# Mutating an antibody Fv against a DUF4325 domain-containing protein

The site on this bacterial DUF4325 domain-containing protein is largely helical, with exposed aliphatic side chains lying among serines and charged groups. A binder must cover the nonpolar surface while accommodating polar neighbors that are costly to strip of water.

Target sequence: MTIYIVKFGSVLTSRQAGKEAYAAFLPTMKTAAPDEEVLVDFDGISSFSPSWGDEFLTPLQNMFGDRLTLKNVSNPSVALTIATLGRINGIEFKTS

Starting Fv: VH: QVQLVQSGAEVKKPGSSVKVSCKASGGSFSDYEYHWVRQAPGQGLEWMGGITPALDKVDYNQRFKGRVTITADESTSTAYMELSSLRSEDTAVYYCARRDFDDDYTTGLDYWGQGTLVTVSS VL: DIVMTQTPLSLSVTPGQPASISCRSSQSLLQFDIFNFLHWYLQKPGQSPQLLIYFGSNRYSGVPDRFSGSGSGTDFTLKISRVEAEDVGVYYCMQNLRYPLTFGQGTKLEIK

Predicted starting complex, target first:
Amino acid sequence: MTIYIVKFGSVLTSRQAGKEAYAAFLPTMKTAAPDEEVLVDFDGISSFSPSWGDEFLTPLQNMFGDRLTLKNVSNPSVALTIATLGRINGIEFKTS
Amino acid sequence: QVQLVQSGAEVKKPGSSVKVSCKASGGSFSDYEYHWVRQAPGQGLEWMGGITPALDKVDYNQRFKGRVTITADESTSTAYMELSSLRSEDTAVYYCARRDFDDDYTTGLDYWGQGTLVTVSS
Amino acid sequence: DIVMTQTPLSLSVTPGQPASISCRSSQSLLQFDIFNFLHWYLQKPGQSPQLLIYFGSNRYSGVPDRFSGSGSGTDFTLKISRVEAEDVGVYYCMQNLRYPLTFGQGTKLEIK
């Protein structure tokens, strides 16, 4: 399963928008097979904030654990947000 | 204009507690991480812990295990650090510092309070 | 815990001469091949620490261009091209990649 996060917009900065994105995507996430790998692809993102990411990435990591991989994370905004959430929540996000 | 104003110096007896306040002005209180760093006389800087109000998260340096409590009051824009079971080696200047949680790509801890001297003596 | 080690711990410099301070971390501070989570602070006598350099090499607003940071991963250097009297104080490196946040021991800069 690949999640193209840009489908939620290229500017991902509102906590409420992140919460709504997670809720809207939750039914699709529940269709993943028990062993299915989940990729989040950050291609096309221009801005990604810790507030948006905490409402989407944090619960996603809790759900999938080591099956979750973040892809195309070289955008500085994305990289800083992943590092910030990892530090505060004690998460080592897997990246490729 | 961002300012962090701390409570005044305190003299405490061993075994007591101290609570230092850090009032923030300029900007929205919940947009920031608030950290506590202490410095014993003639010594270096030691991180005690921090609070991230936006995530409801508090993190402590394990060296202070169970003696430090960090809280925040959004209605007064004030962060607090309480250190209990005080010892003479807790004599130090206690600093609050902050970092922009969502939009600050420039810094670690770029704004610091003036420091609060806590002296622990019999 | 990420251990931060500074050398030298004390530095005495003639005004106008260069100074160099080293900081080494026990783990790499480079993330995503982009950012080094390493920052430099100056604490002038009787003052709070002030940010000089963020992310290894970027000067903070208002910092003179005689200050420069370099290095990556585990090895970092702060340089002052020509030391001035107002540069006296204690210099600290700090990492904020992981909790606990950790500082180097400090380097005291004095004028000869």

All structures and outcomes here come from computation, not experiment. Numbering is sequential along each chain; binder residues are marked VH or VL, and unmarked residues belong to the target. Each round mutates the template, the best design so far, and mutations carry forward only where stated.

## Round 1: VL Phe32 to Trp, VL Tyr99 to Arg

VL Phe32 rests on Val73, Ala79 and Ile82, while VL Tyr99 hydrogen-bonds to Arg87 and contacts Ile88. With these mutations, predicted association with the target deteriorates sharply. The variant cannot be placed reliably, so its contacts are unknown. Repulsion from Arg87 and crowding by tryptophan are both possible.

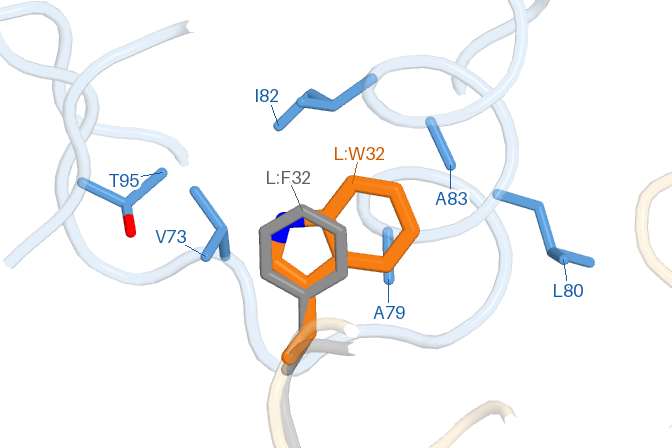
VL Phe32 (old side chain, gray) to Trp (new, orange), overlaid on the template's pose near target Val73, Ala79 and Ile82 (blue). Only one of the repeated predictions is pictured each time, with dashes for its possible hydrogen bonds; only those that persist from model to model count as bonds in the text.

## Round 2: VH Arg99 to Met, VL Tyr99 to Asn

VH Arg99 holds a positive charge near Arg87, the hydrogen-bond partner of VL Tyr99. Following these mutations, the binder is predicted to bind more strongly, and it becomes the template. VH Met99 grazes Arg87, and VL Asn99 lies against it without the hydrogen bond. Relief of repulsion plausibly outweighs that loss, although neither mutation is tested alone.

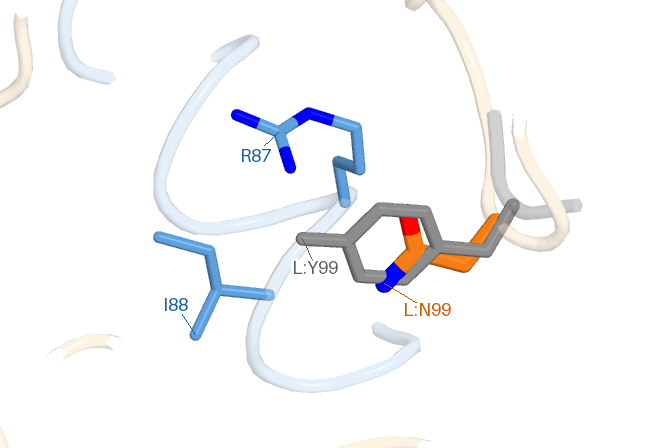
VL Tyr99 to Asn, beside Arg87 and Ile88.

## Round 3: VH Phe101 to Leu, VL Ile34 to Val

VH Phe101 covers Pro50, Thr84 and Ile88, and VL Ile34 meets Ser74. The binder with both mutations roughly matches the template in the prediction. Leucine keeps only Pro50, valine adds Pro76 and Ala79, and VL Phe55 leaves Leu80. Gains and losses may cancel.

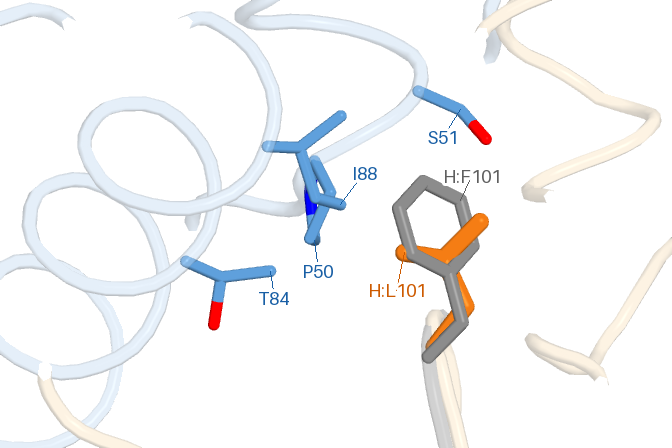
VH Phe101 to Leu, with Pro50, Thr84 and Ile88.

## Round 4: VH Ala54 to Lys, VH Leu55 to Arg, VL Phe37 to Ile, VL Asn96 to Trp

VH Ala54 and VL Asn96 make backbone hydrogen bonds to Arg15 and Arg87, respectively. VH Leu55 contacts Asp54 and Ile88, and VL Phe37 covers Leu80 and Ala83. The mutated form is predicted to grip far less tightly. VH Arg55 gains a salt bridge to Asp54 and VL Trp96 reaches Leu80, but the Arg15 bond disappears, VL Ile37 disengages, and VH Thr52 and VH Lys57 stop packing against Ile88. These losses probably dominate.

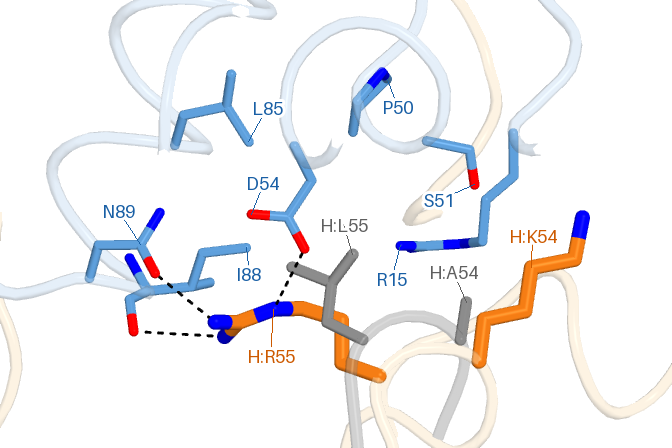
VH Leu55 to Arg and VH Ala54 to Lys, near Arg15, Asp54 and Ile88.

## Round 5: VH Phe101 to Leu, VH Tyr105 to Asp

VH Phe101 spans Pro50, Thr84 and Ile88, whereas VH Tyr105 only brushes Leu80. With this pair, modelled association seems to hold. Leucine again retains just Pro50, and aspartate finds no lasting partner, suggesting that neither ring is essential.

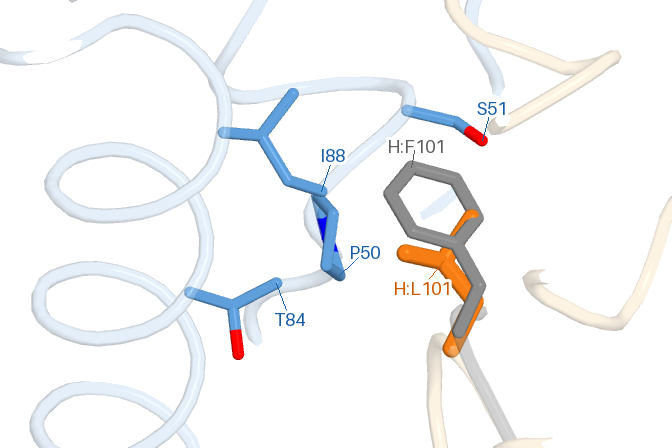
VH Phe101 to Leu, facing Pro50, Thr84 and Ile88.

## Round 6: VH Phe101 to Leu, VH Asp104 to Val, VH Thr107 to Asn, VL Tyr60 to Phe

VH Phe101 sits as before, VH Asp104 skims Ser47, Ser77 and Leu80, and the other two lack stable target contacts. Following these mutations, predicted binding is stronger, and all four enter the template. VH Val104 settles onto Pro76 and Leu80, VH Asn107 grazes Leu80, and VL Phe60 stays clear. VH Leu55 joins VH Leu101 on Pro50, while VH Asp102 trades its Ser51 hydrogen bonds for contact with Ser49 and Pro50. Replacing a carboxylate with valine beside nonpolar surface is a plausible contributor, but is not isolated.

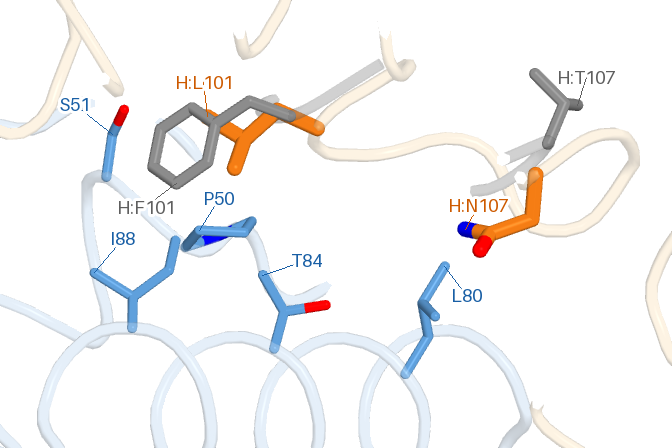
VH Phe101 to Leu and VH Thr107 to Asn, with Pro50, Leu80 and Thr84.

## Round 7: VL Phe32 to Ile, VL Arg98 to Tyr

VL Phe32 now contacts Val73, Ala79, Ile82 and Thr95, and VL Arg98 forms a salt bridge with Glu92. The binder with these mutations is expected to match the template. Isoleucine keeps Val73 and Ala79, and tyrosine hydrogen-bonds to Glu92, apparently adequate substitutes.

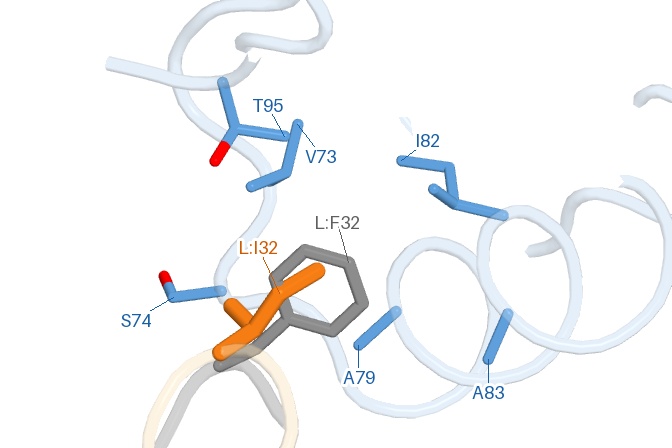
VL Phe32 to Ile, beside Val73, Ala79 and Ile82.

## Round 8: VL Phe32 to Gly, VL Asn96 to His

VL Phe32 covers the Val73 patch, and the VL Asn96 backbone bonds to Arg87. This form grips the target less tightly in the model. Histidine preserves the bond, but glycine scarcely reaches Ala79. Uncovering the nonpolar patch is the likelier cause.

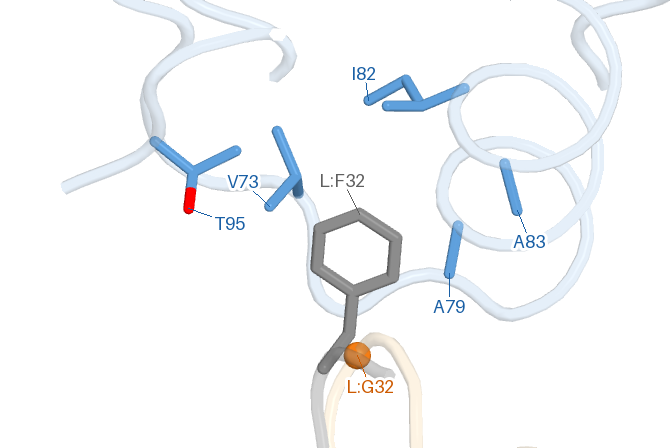
VL Phe32 to Gly, with Val73, Ala79 and Ile82.

## Round 9: VH Asp103 to Asn, VL Ile34 to Val

VH Asp103 lightly touches Leu80, and VL Ile34 contacts Ser74. With both mutations, computed association stays about level. Asparagine remains peripheral, and valine adds Pro76 and Ala79, perhaps redundantly, since VL Phe35 already covers them.

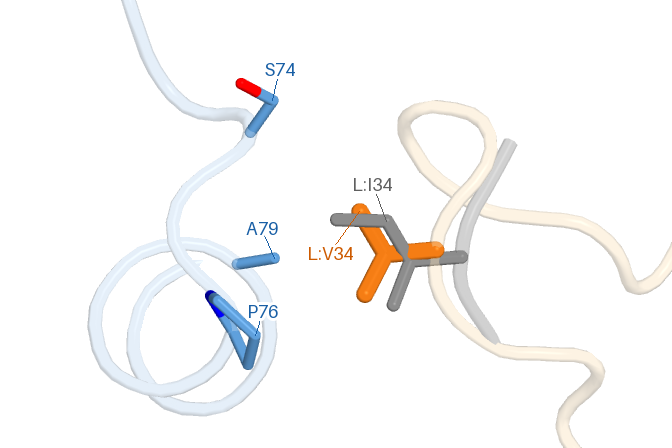
VL Ile34 to Val, near Ser74, Pro76 and Ala79.

## Round 10: VH Glu33 to Asp, VH Leu101 to Val, VL Ile34 to Val, VL Leu97 to Tyr

VH Glu33 forms a salt bridge with Arg87, which VL Leu97 brushes; VH Leu101 contacts Pro50, and VL Ile34 meets Ser74. Following these mutations, the binder is predicted to bind far more weakly. Aspartate keeps the bridge, tyrosine stays marginal and VL Val34 behaves as before, but VH Val101 nearly loses Pro50. The shorter VH side chains may fit poorly, though the contacts hardly explain so large a drop.

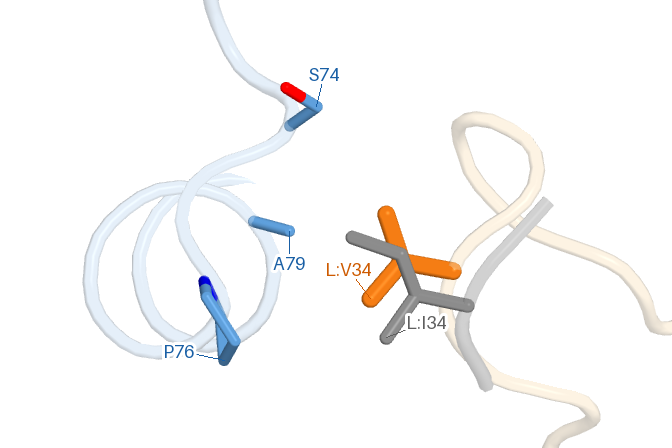
VL Ile34 to Val, beside Ser74, Pro76 and Ala79.

## Round 11: VL Phe35 to Ile, VL Arg98 to Tyr

VL Phe35 lies across Pro76, Ala79 and Leu80, and VL Arg98 pairs with Glu92. The binder with these mutations is predicted to underperform the template. Isoleucine loses Pro76, while tyrosine hydrogen-bonds to Glu92. Because round 7 tolerates that tyrosine, losing the broad ring of VL Phe35 is probably responsible.

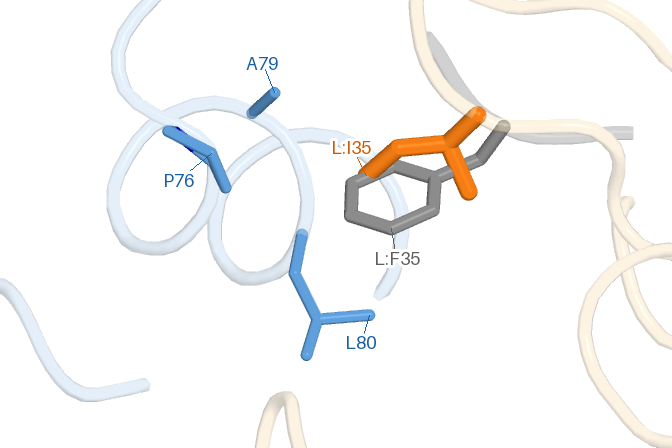
VL Phe35 to Ile, with Pro76, Ala79 and Leu80.

## Round 12: VH Ala54 to Tyr, VL Asn99 to Asp

VH Ala54 bonds to Arg15 through its backbone, and VL Asn99 rests against Arg87. The doubly mutated form has a far looser predicted grip. The Arg15 bond survives and aspartate adds a salt bridge to Arg87, yet VH Leu55 loses Ile88 and VH Asp102 loses Ser49. As in round 4, bulk at VH position 54 may displace neighbors, although burying aspartate could also be costly.

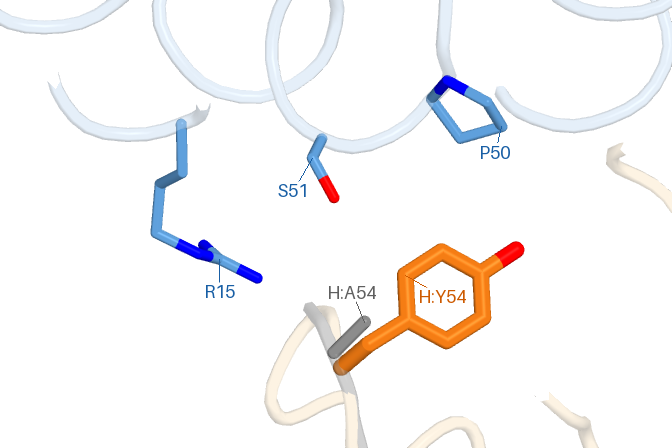
VH Ala54 to Tyr, near Arg15, Pro50 and Ser51.

## Round 13: VH Met99 to Phe, VL Phe32 to Tyr, VL Asn96 to Asp, VL Asn99 to Tyr

VL Phe32 occupies the Val73 patch, and the other three border Arg87. With these mutations, modelled association deteriorates greatly. VL Tyr32 adds Ala83, VL Tyr99 hydrogen-bonds to Arg87 and reaches Ile88, and the other Arg87 contacts persist, but VH Val104 loses Pro76. The contacts give no clear explanation; crowding around Arg87 is one possibility.

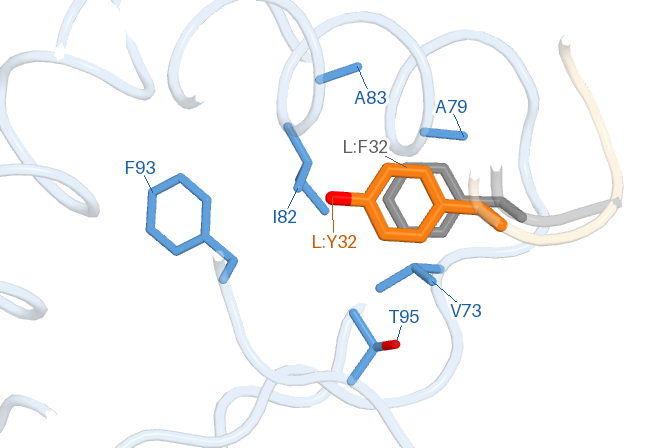
VL Phe32 to Tyr, with Val73, Ile82, Ala83 and Thr95.

## Round 14: VH Glu33 to Leu, VH Leu101 to Phe, VH Asp102 to Thr, VH Val104 to Ile

VH Glu33 pairs with Arg87, while the three CDR-H3 residues together cover Ser49, Pro50, Pro76 and Leu80. Following these mutations, computed binding is much weaker. VH Leu33 and VH Phe101 reach Ile88, but the salt bridge is gone, and threonine and isoleucine both disengage. Either loss could account for the decline.

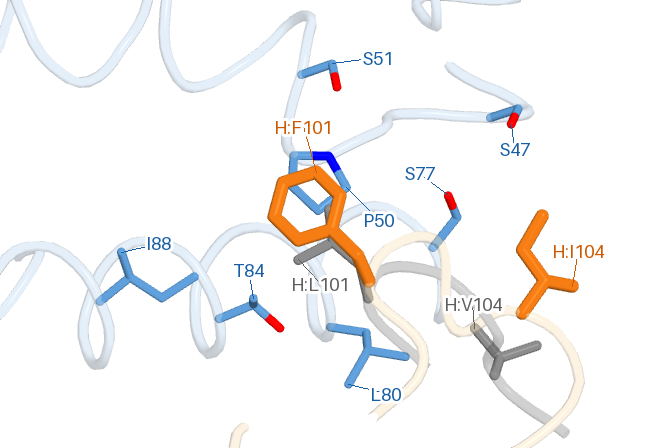
VH Leu101 to Phe and VH Val104 to Ile, near Pro50, Leu80 and Ile88.

## Round 15: VL Phe32 to Tyr, VL Ile34 to Val

These CDR-L1 residues cover the Val73 patch and Ser74, respectively. The binder with both mutations about equals the template in predicted binding. Tyrosine adds Ala83, and valine adds Pro76 and Ala79, surface that neighboring rings may already cover sufficiently.

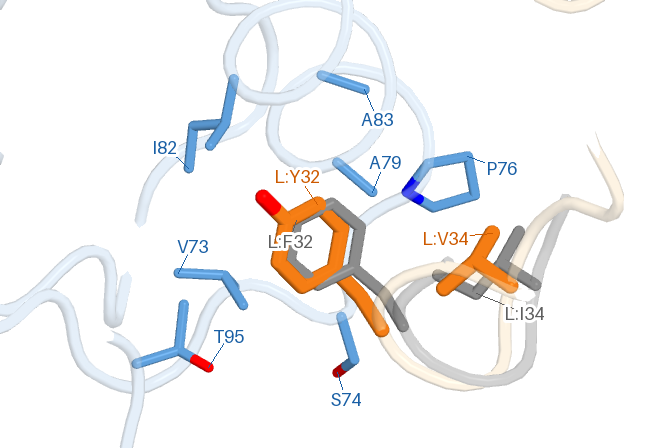
VL Phe32 to Tyr and VL Ile34 to Val, with Val73, Ser74, Pro76 and Ala83.

## Round 16: VH His35 to Gln, VL Phe32 to Lys

VH His35 grazes Arg87, and VL Phe32 sits on the Val73 patch. This form is expected to grip about as tightly as the template. Glutamine stays marginal, while lysine contacts Val73 and Ala79 and hydrogen-bonds to Thr95. Its methylene groups probably stand in for the ring.

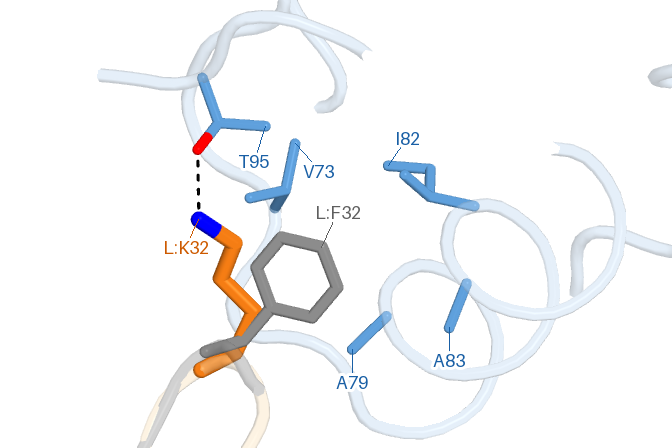
VL Phe32 to Lys, beside Val73, Ala79 and Thr95.

## Round 17: VH His35 to Gln, VH Lys57 to Leu, VH Asp102 to Thr, VH Val104 to Ile

VH His35 brushes Arg87, VH Lys57 meets Ile88, VH Asp102 contacts Ser49 and Pro50, and VH Val104 covers Pro76 and Leu80. With these mutations, predicted association falls steeply. Most contacts survive, though threonine loses Ser49, so the cause is unclear. The two CDR-H3 mutations shared with round 14 are suspects.

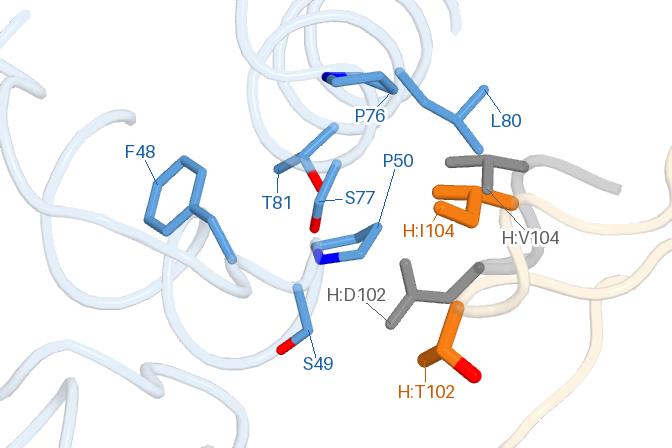
VH Val104 to Ile and VH Asp102 to Thr, with Ser49, Pro50, Pro76 and Leu80.

## Round 18: VH Val104 to Ser, VL Ile34 to Val, VL Asn96 to Asp, VL Asn99 to Tyr

VH Val104 lies on Pro76 and Leu80, VL Ile34 meets Ser74, and both asparagines engage Arg87. Following these mutations, the binder is modelled to bind more weakly. Aspartate and tyrosine hydrogen-bond to Arg87 and valine gains its usual contacts, but serine only skims Leu80, and VH Leu55 and VH Asp102 leave Pro50. Lost nonpolar packing may contribute, as may the asparagine replacements shared with round 13.

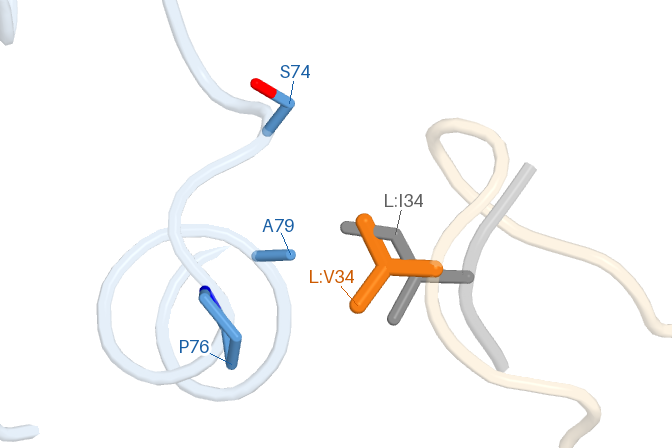
VL Ile34 to Val, with Ser74, Pro76 and Ala79.

## The resulting design

The best design is the round 6 template, predicted to bind far better than the start, with a confidently modelled interface. It carries VH Arg99 to Met, VH Phe101 to Leu, VH Asp104 to Val, VH Thr107 to Asn, VL Tyr60 to Phe and VL Tyr99 to Asn.

Final Fv: VH: QVQLVQSGAEVKKPGSSVKVSCKASGGSFSDYEYHWVRQAPGQGLEWMGGITPALDKVDYNQRFKGRVTITADESTSTAYMELSSLRSEDTAVYYCARMDLDDVYTNGLDYWGQGTLVTVSS VL: DIVMTQTPLSLSVTPGQPASISCRSSQSLLQFDIFNFLHWYLQKPGQSPQLLIYFGSNRFSGVPDRFSGSGSGTDFTLKISRVEAEDVGVYYCMQNLRNPLTFGQGTKLEIK

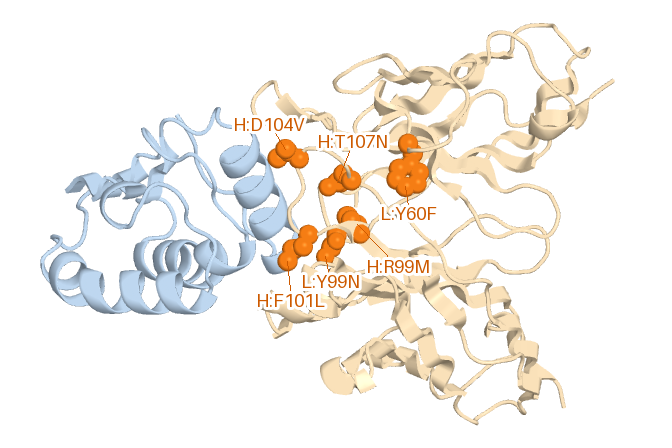
The final complex, with the target pale blue, the binder pale orange and side chains that differ from the start as orange spheres.

## What this target wants from a binder

The predictions favor nonpolar cover for the helix around Pro76, Ala79 and Leu80, supplied by VH Val104 and the rings of VL Phe35 and VL Phe37. Pro50 suits leucine or phenylalanine at VH position 101, with VH Leu55 spanning across to Ile88. Around Arg87, they favor a salt bridge from VH Glu33 and neutral neighbors of modest size: VH Met99, VL Asn96 and VL Asn99. VL position 32 accepts Phe, Tyr, Ile or Lys, and VL position 98 can meet Glu92 with Arg or Tyr.

Since every round combines mutations, the cautions are inferences. The predictions disfavor positive charge beside Arg87, bulk at VH position 54, glycine at VL position 32, and replacing VH Asp102 and VH Val104 together with Thr and Ile. They also favor preserving existing packing over adding a salt bridge at its expense.